Nanobody variants against a bacterial DUF86 protein

The target is a bacterial DUF86 domain-containing protein, and the binder is a 124-residue nanobody. The site is a mostly helical surface with adjoining loops, where hydrophobic side chains lie among lysines and aspartates. All structures and changes in binding described here are computed, not measured.

Target sequence: MAVRSLIPPLSDIIEAIERIRAELRDVSIDEFAADWRRRWLVERGVEIVSEASRRLTDELKARHPEIPWQKVAGIGNVLRHDYESIAAPIMWKLAQADLPILERVCREELKAEEKSERRD

Starting nanobody: EVQLLESGGGEVQPGGSLRLSCAASGFTLSRNFMSWYRQAPGKQREWVSTIDPKGITNYAESVKGRFTISRDNAKNTLYLQMSSLRAEDTAVYYCARIPPFALPDSSSDFPGVWGQGTLVTVKP

Backbone model:
Amino acid sequence: MAVRSLIPPLSDIIEAIERIRAELRDVSIDEFAADWRRRWLVERGVEIVSEASRRLTDELKARHPEIPWQKVAGIGNVLRHDYESIAAPIMWKLAQADLPILERVCREELKAEEKSERRD
Amino acid sequence: EVQLLESGGGEVQPGGSLRLSCAASGFTLSRNFMSWYRQAPGKQREWVSTIDPKGITNYAESVKGRFTISRDNAKNTLYLQMSSLRAEDTAVYYCARIPPFALPDSSSDFPGVWGQGTLVTVKP
């Protein structure tokens, strides 16, 4: 039985979150809200997370019910259209509180996938 | 059922102070990101302040140093202490809970349920 590798989508999520968190290191919510370049970079990273999460299996997602996978899959589409003052605090909170939880889950699953890649 | 009820608004002279309250029911306020927003007549709703579950606070630049967000976990109530009020602070003030992986969109539902708000008017 052939199993499609989850290493690429897991790696994409982890790398995108790492870049988002690095971009926001020592950045206040006010600085984030005022800086359209930073917001665009975070928006792109969130799009990558959203797209890659849709390539994860239902079995993986069922192991982590604390993650609202349907919301994760949709965050990229909404953020592109709603860069208003109300959206910046939400993006800040997403990056500072929500994405780290997702990153931890993806790292755990990536380690499991790397061990299983020798089945071939 | 999640409910948020704002109170404490009123008329005040420039330089005055008011304390807004937001009573929460249906969830534990201290375990959530809680925010204040405001909407002046004819303008879009804007963010004012946020307090996270660890008690860390953040403020919009326009209110920093003048407004203080706080909470009373025993009463499940959020507060906004406003001081040095200015004409531009005139608005309806709303409190909101920011859920995990919240998605801003064009619908009126964001960030979820909004109360009726409480009007703050700063007059000459």
């Amino acid at each position: 039985m052939a199993v499609r590798s989850l290493i690429p989508p897991l790696s994409d999520i982890i790398e995108a979150i790492e870049r988002i968190r690095a971009e926001l290191r020592d950045v206040s919510i006010d600085e984030f809200a005022a800086d359209w370049r930073r917001r665009w970079l975070v928006e792109r990273g969130v799009e990558i997370v959203s797209e890659a999460s849709r390539r994860l299996t239902d079995e993986l997602k069922a192991r982590h019910p604390e993650i609202p996978w349907q919301k994760v899959a949709g965050i990229g589409n909404v953020l592109r259209h709603d860069y208003e003052s109300i959206a910046a605090p939400i993006m800040w909170k997403l990056a500072q509180a929500d994405l780290p939880i997702l990153e931890r889950v993806c790292r755990e699953e990536l380690k499991a996938e790397e061990k299983s890649e020798r089945r071939d | 059922e999640v409910q948020l009820l704002e109170s404490g608004g009123g008329e005040v002279q420039p330089g005055g102070s008011l304390r807004l309250s937001c009573a929460a029911s249906g969830f534990t306020l201290s375990r959530n990101f809680m925010s204040w927003y405001r909407q002046a007549p004819g303008k879009q709703r804007e963010w004012v302040s946020t307090i996270d579950p660890k008690g860390i606070t953040n403020y919009a630049e326009s209110v920093k140093g003048r407004f203080t967000i706080s909470r009373d976990n025993a009463k499940n109530t959020l507060y906004l202490q406003m001081s040095s009020l200015r004409a531009e602070d005139t608005a309806v003030y709303y409190c909101a809970r920011i859920p995990p992986f919240a998605l801003p969109d064009s619908s009126s539902d964001f960030p979820g349920v909004w109360g009726q708000g409480t009007l703050v008017t700063v007059k000459p």

Residues are numbered sequentially along each chain, without an antibody numbering scheme. The starting nanobody meets the target through CDR3, with further contacts from CDR1, CDR2 and the framework. Each trial modifies the reference, meaning the best design so far, and is compared with it.

1. I98Y+P99L, in CDR3, leaves predicted affinity about the same, so the starting design remains the reference. The binder's Ile98 rests against target Ile90 and Lys93, and the backbone of its Pro99 hydrogen-bonds to that lysine. The variant docks differently: Tyr98 meets target Lys93 and Ala97 and hydrogen-bonds to Asp98, while Leu99 only grazes Lys93. The gains and losses may cancel.

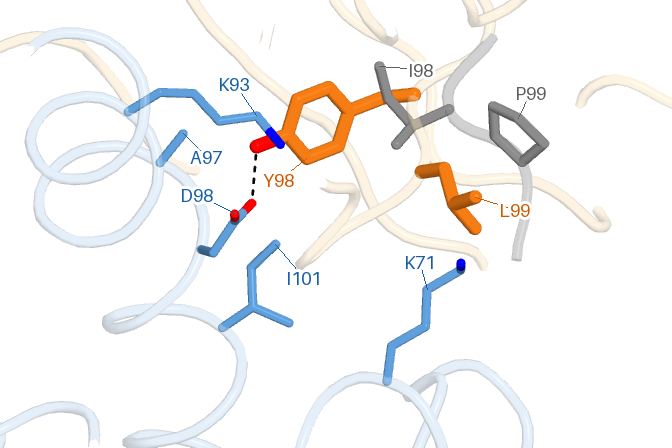
I98Y+P99L with the old binder laid onto the new pose, showing old side chains in gray, new ones in orange, and target residues including Lys93, Ala97 and Asp98 in blue. Only one of the repeated predictions is pictured each time, with dashes for its possible hydrogen bonds; only those that persist from model to model count as bonds in the text.

2. With P100N, computed binding goes down. Pro100 in CDR3 makes only glancing contact with target Lys71, Lys93 and Asp98, yet the asparagine variant cannot be placed reliably. Proline restricts the backbone, so its contribution may be to hold the loop in shape.

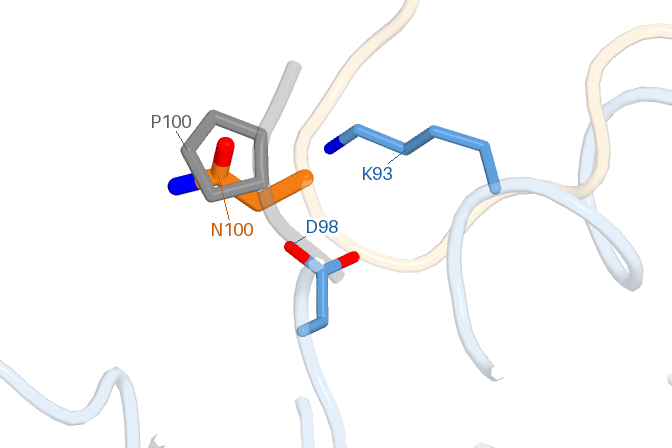
P100N laid onto the reference pose, beside target Lys93 and Asp98.

3. F101Y makes the modelled interaction weaker. Phe101 in CDR3 sits among target Pro68, Val72, Leu94 and Asp98, with a backbone hydrogen bond to the last. Tyrosine adds only a hydroxyl, which may be costly to bury in such a nonpolar spot, though the variant's pose is too uncertain to confirm this.

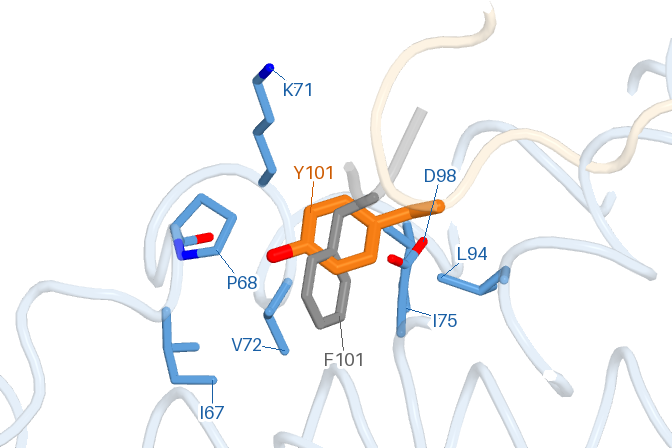
F101Y laid onto the reference pose, among target Pro68, Val72, Leu94 and Asp98.

4. P100W is strongly disfavored by the calculation. A large indole replaces a proline that scarcely reaches the target, and no dependable binding mode emerges. Since a small polar residue and a large aromatic one both do worse here, losing the proline's constraint is a plausible common cause, perhaps compounded by bulk.

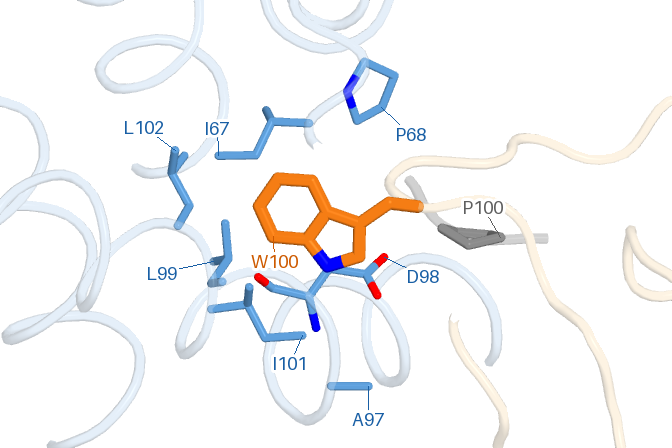
P100W with target Pro68, Ala97, Asp98 and their neighbors.

5. Predicted affinity is much lower with F101K. The ring that lies against target Pro68, Val72 and Leu94 gives way to a flexible, charged chain, and the complex has no trustworthy pose. Target Asp98 offers an opposite charge nearby, but that apparently cannot make up for the lost hydrophobic contact.

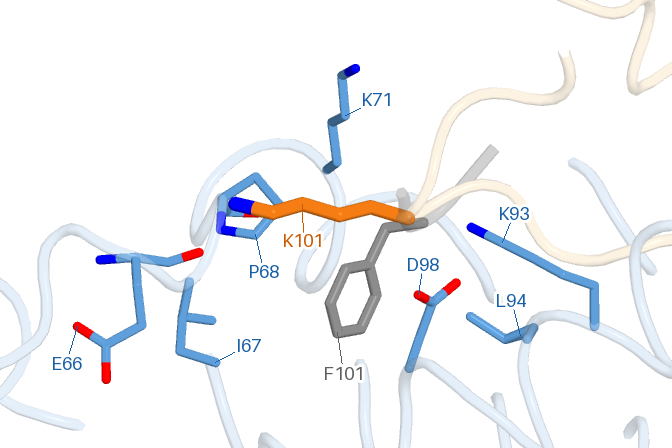
F101K laid onto the reference pose, near target Pro68, Lys71, Leu94 and Asp98.

6. P99G makes the modelled interaction much stronger and becomes the reference. Glycine keeps the backbone hydrogen bond to target Lys93, so the contact changes lie elsewhere. The binder's Phe33 trades target Ala97 for Trp92, framework Arg45 reaches target Ile86, and framework Trp47 reaches target Asp30, while Phe101 loses target Leu94. Removing the proline ring may let CDR3 bend so that the whole nanobody seats better.

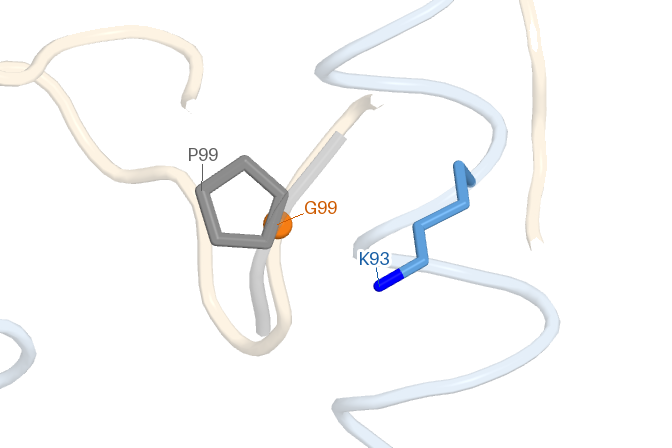
P99G beside target Lys93.

7. Computed binding goes up with A102D, which is carried forward. Ala102 in CDR3 only brushes target Ile90 and Asp98, whereas the aspartate lies against target Lys71 and forms a salt bridge with it. That charge pair is the likeliest source of the gain, although the pose also shifts. The binder's Phe33, Trp47 and Asn58 pick up target Ile90, Ala87 and Pro89 respectively, while Phe33 leaves target Trp92 and framework Tyr37 lets go of target Ile86.

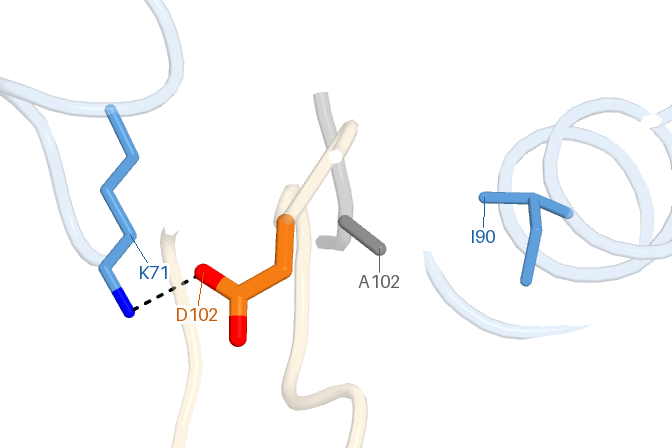
A102D with target Lys71 and Ile90.

8. The F33Y+F110Y variant is expected to be a stronger binder, and both substitutions join the reference. In CDR1, Phe33 contacts target Ile90 and Lys93, and Tyr33 keeps only the lysine. In CDR3, Phe110 has no consistent partner by this stage, and Tyr110 just reaches target Val78. Other CDR3 residues gain contacts: Ile98 with target Lys93, Phe101 with target Ile75, and Leu103 with target Ile90. The benefit may come from this closer fit of the loop, and it cannot be assigned to either tyrosine alone.

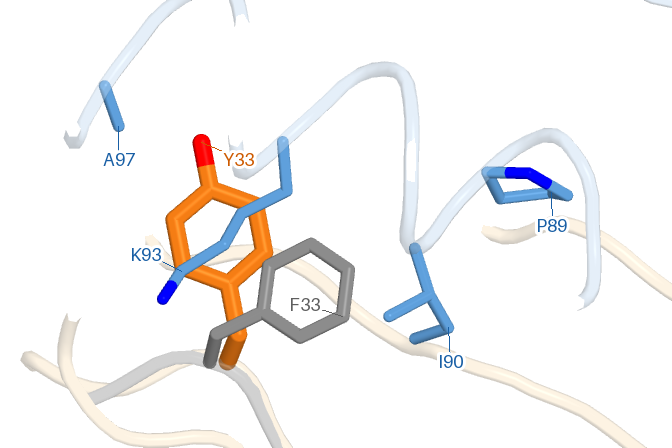
F33Y with target Pro89, Ile90, Lys93 and Ala97.

9. Y33K sends computed binding sharply down. The binder's Tyr33 lies against target Lys93, and an aromatic ring is a good partner for a lysine's long chain and positive tip. A second lysine would remove that surface and bring like charges together. This is an inference, since the variant has no reliable pose.

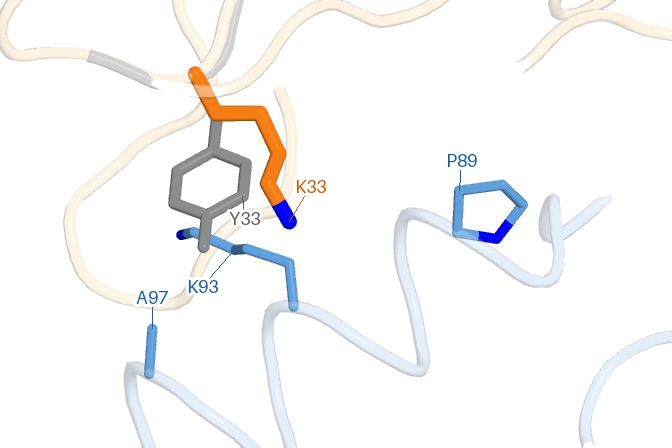
Y33K laid onto the reference pose, near target Pro89, Lys93 and Ala97.

10. S35F+G99W gives a much lower predicted affinity. Ser35 in CDR1 hardly contacts target Ile90, and the phenylalanine leans on target Lys93 instead. Trp99 meets target Pro68 and Lys71 but lacks the glycine's backbone hydrogen bond to Lys93. The nanobody shifts, moving its Tyr33 to target Glu66 and Ile101 and pulling its Trp47 off target Ala87 and Pro89. The reference pose probably lacks room for one or both new rings.

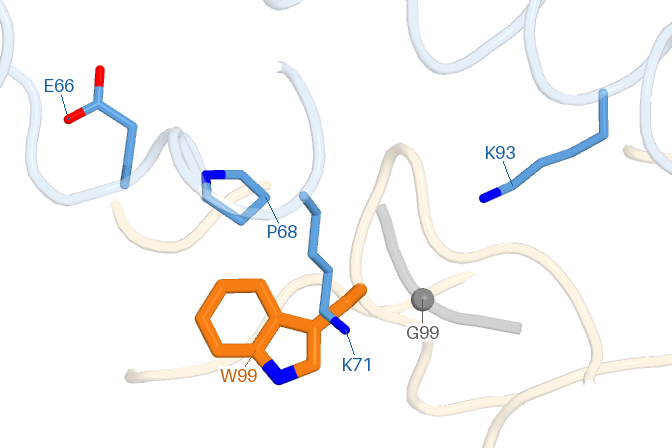
G99W with target Glu66, Pro68, Lys71 and Lys93.

11. The modelled interaction gets much weaker with F101H. In the current reference, Phe101 is surrounded by target Pro68, Val72, Ile75, Asp98, Leu99 and Leu102. Histidine is also flat and aromatic, but it is smaller and more polar, which probably suits this greasy pocket poorly. Where the variant would sit is uncertain.

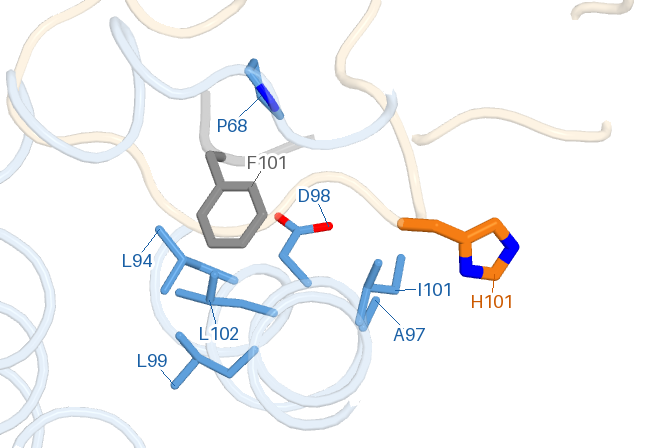
F101H laid onto the reference pose, among target Pro68, Asp98, Leu99 and Leu102.

12. P104F is heavily disfavored by the calculation. Pro104 in CDR3 skims target Ser85, Ile86 and Ile90, and the larger phenylalanine retains only a faint contact with Ser85. The pose shifts, with framework Trp47 moving from target Ala87 and Pro89 to Lys93 and Ala97, and the binder's Tyr33 losing Lys93. Like Pro100, this proline may matter mainly for loop shape.

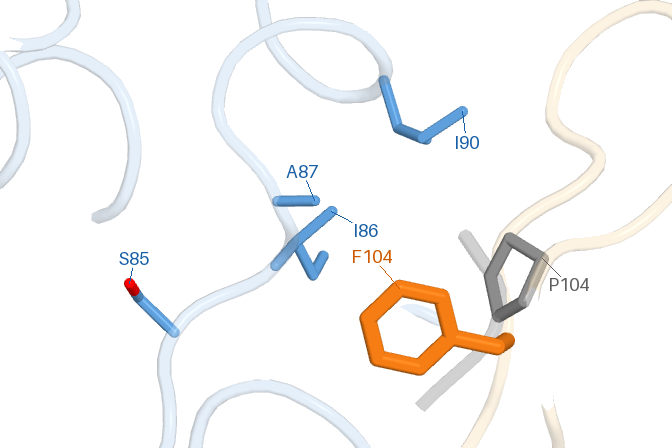
P104F beside target Ser85, Ile86, Ala87 and Ile90.

13. S35W lowers predicted affinity. The tryptophan engages target Ile29, Pro89, Ile90 and Lys93, where the serine scarcely reaches Ile90, and framework Tyr37 regains target Ile86. However, the binder's Trp47, Asn58 and Phe101 lose target Ala87, Pro89 and Ile75 respectively. More contact at one position seems to come at the expense of the fit elsewhere.

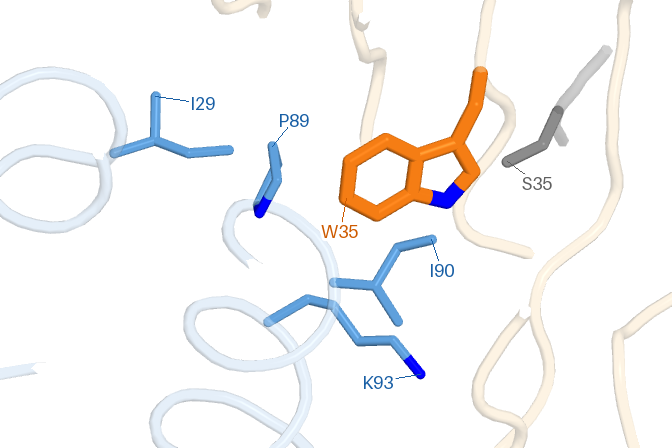
S35W with target Ile29, Pro89, Ile90 and Lys93.

14. With F101L, the nanobody is expected to be a much weaker binder. Leucine keeps target Pro68, Val72 and Asp98, including the backbone hydrogen bond, but misses Ile75, Leu99 and Leu102. Farther along CDR3, Leu103 loses target Ile90 and Ser106 loses its backbone hydrogen bond to target Ser85. Hydrophobicity alone appears insufficient without the reach of the phenyl ring.

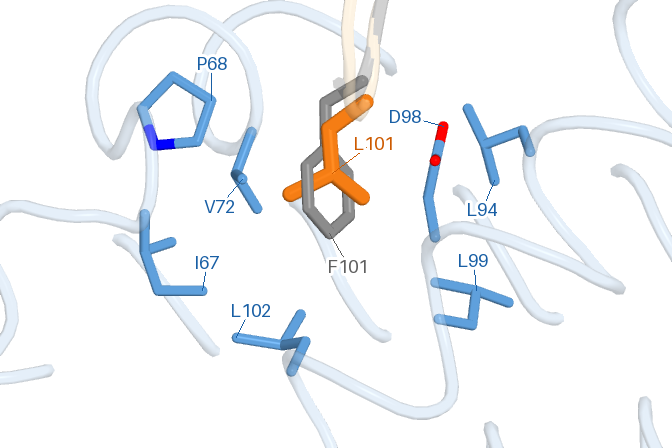
F101L among target Pro68, Val72, Asp98, Leu99 and Leu102.

15. Computed binding falls steeply with I98V+G99L. Ile98 in CDR3 contacts target Ile90 and Lys93, while the shorter valine only grazes the lysine. The binder's Leu99 meets target Lys71, and the backbone hydrogen bond to Lys93 is gone. Its Tyr33 and Trp47 are displaced much as in trial 10. Both trials put a bulky side chain at position 99, which suggests a shared cause, though neither isolates it.

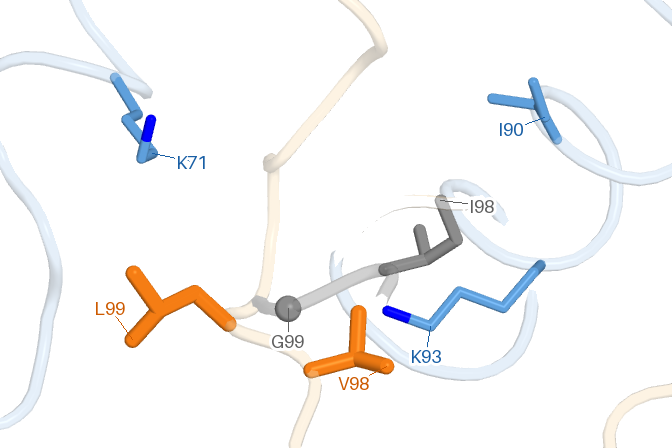
I98V+G99L with target Lys71, Ile90 and Lys93.

16. L103V+P111E makes the modelled interaction far weaker. Leu103 in CDR3 nestles among target Leu79, Ile86, Ile90 and Met91, whereas valine contacts Ile75 and Ile90. Binder position 111 has no lasting target contact as either residue. The pose shifts, bringing framework Lys43 into a salt bridge with target Asp30 and separating Tyr33 and Trp47 from their earlier partners. A poorly filled hydrophobic patch, the loss of a loop proline, or both could be responsible.

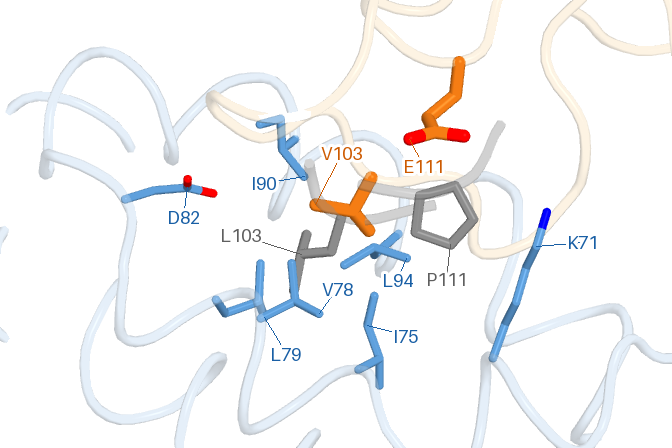
L103V+P111E with target residues including Ile75, Leu79 and Ile90.

The best design overall comes from trial 8 and carries F33Y+P99G+A102D+F110Y. Its predicted affinity is much higher than that of the start, and its interface is modelled with confidence.

Final nanobody: EVQLLESGGGEVQPGGSLRLSCAASGFTLSRNYMSWYRQAPGKQREWVSTIDPKGITNYAESVKGRFTISRDNAKNTLYLQMSSLRAEDTAVYYCARIGPFDLPDSSSDYPGVWGQGTLVTVKP

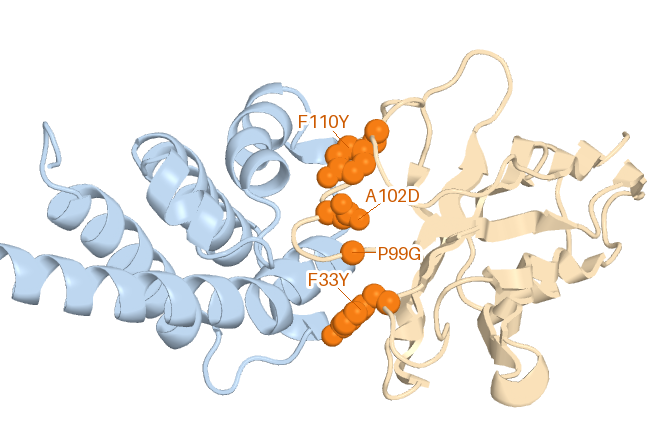
The whole final complex, with the target in pale blue, the nanobody in pale orange, and side chains that differ from the start as orange spheres.

Against this target, the predictions favor a CDR3 with two hydrophobic anchors. Phe101 fills the pocket lined by target Pro68, Val72, Ile75, Leu99 and Leu102, and is preferred to tyrosine, histidine, lysine and leucine. Leu103 covers the patch around target Leu79, Ile90 and Met91, although its only replacement comes paired with another substitution. Polar contacts flank these anchors: the binder's Asp102 pairs with target Lys71, the backbones of its Gly99 and Phe101 bond to target Lys93 and Asp98, and its Ser106 bonds to target Asp82 and Ser85.

The calculations also favor glycine at binder position 99 and proline at 100 and 104, probably for the loop shape they allow. In support, Ile98 and an aromatic residue at 33 lie against target Lys93, while the binder's Trp47 and Asn58 cover the area around target Pro89. The changes to avoid are a positive charge at 33, a smaller or more polar residue at 101, and bulk at 35 or, probably, 99, even where the larger side chain makes new contacts of its own.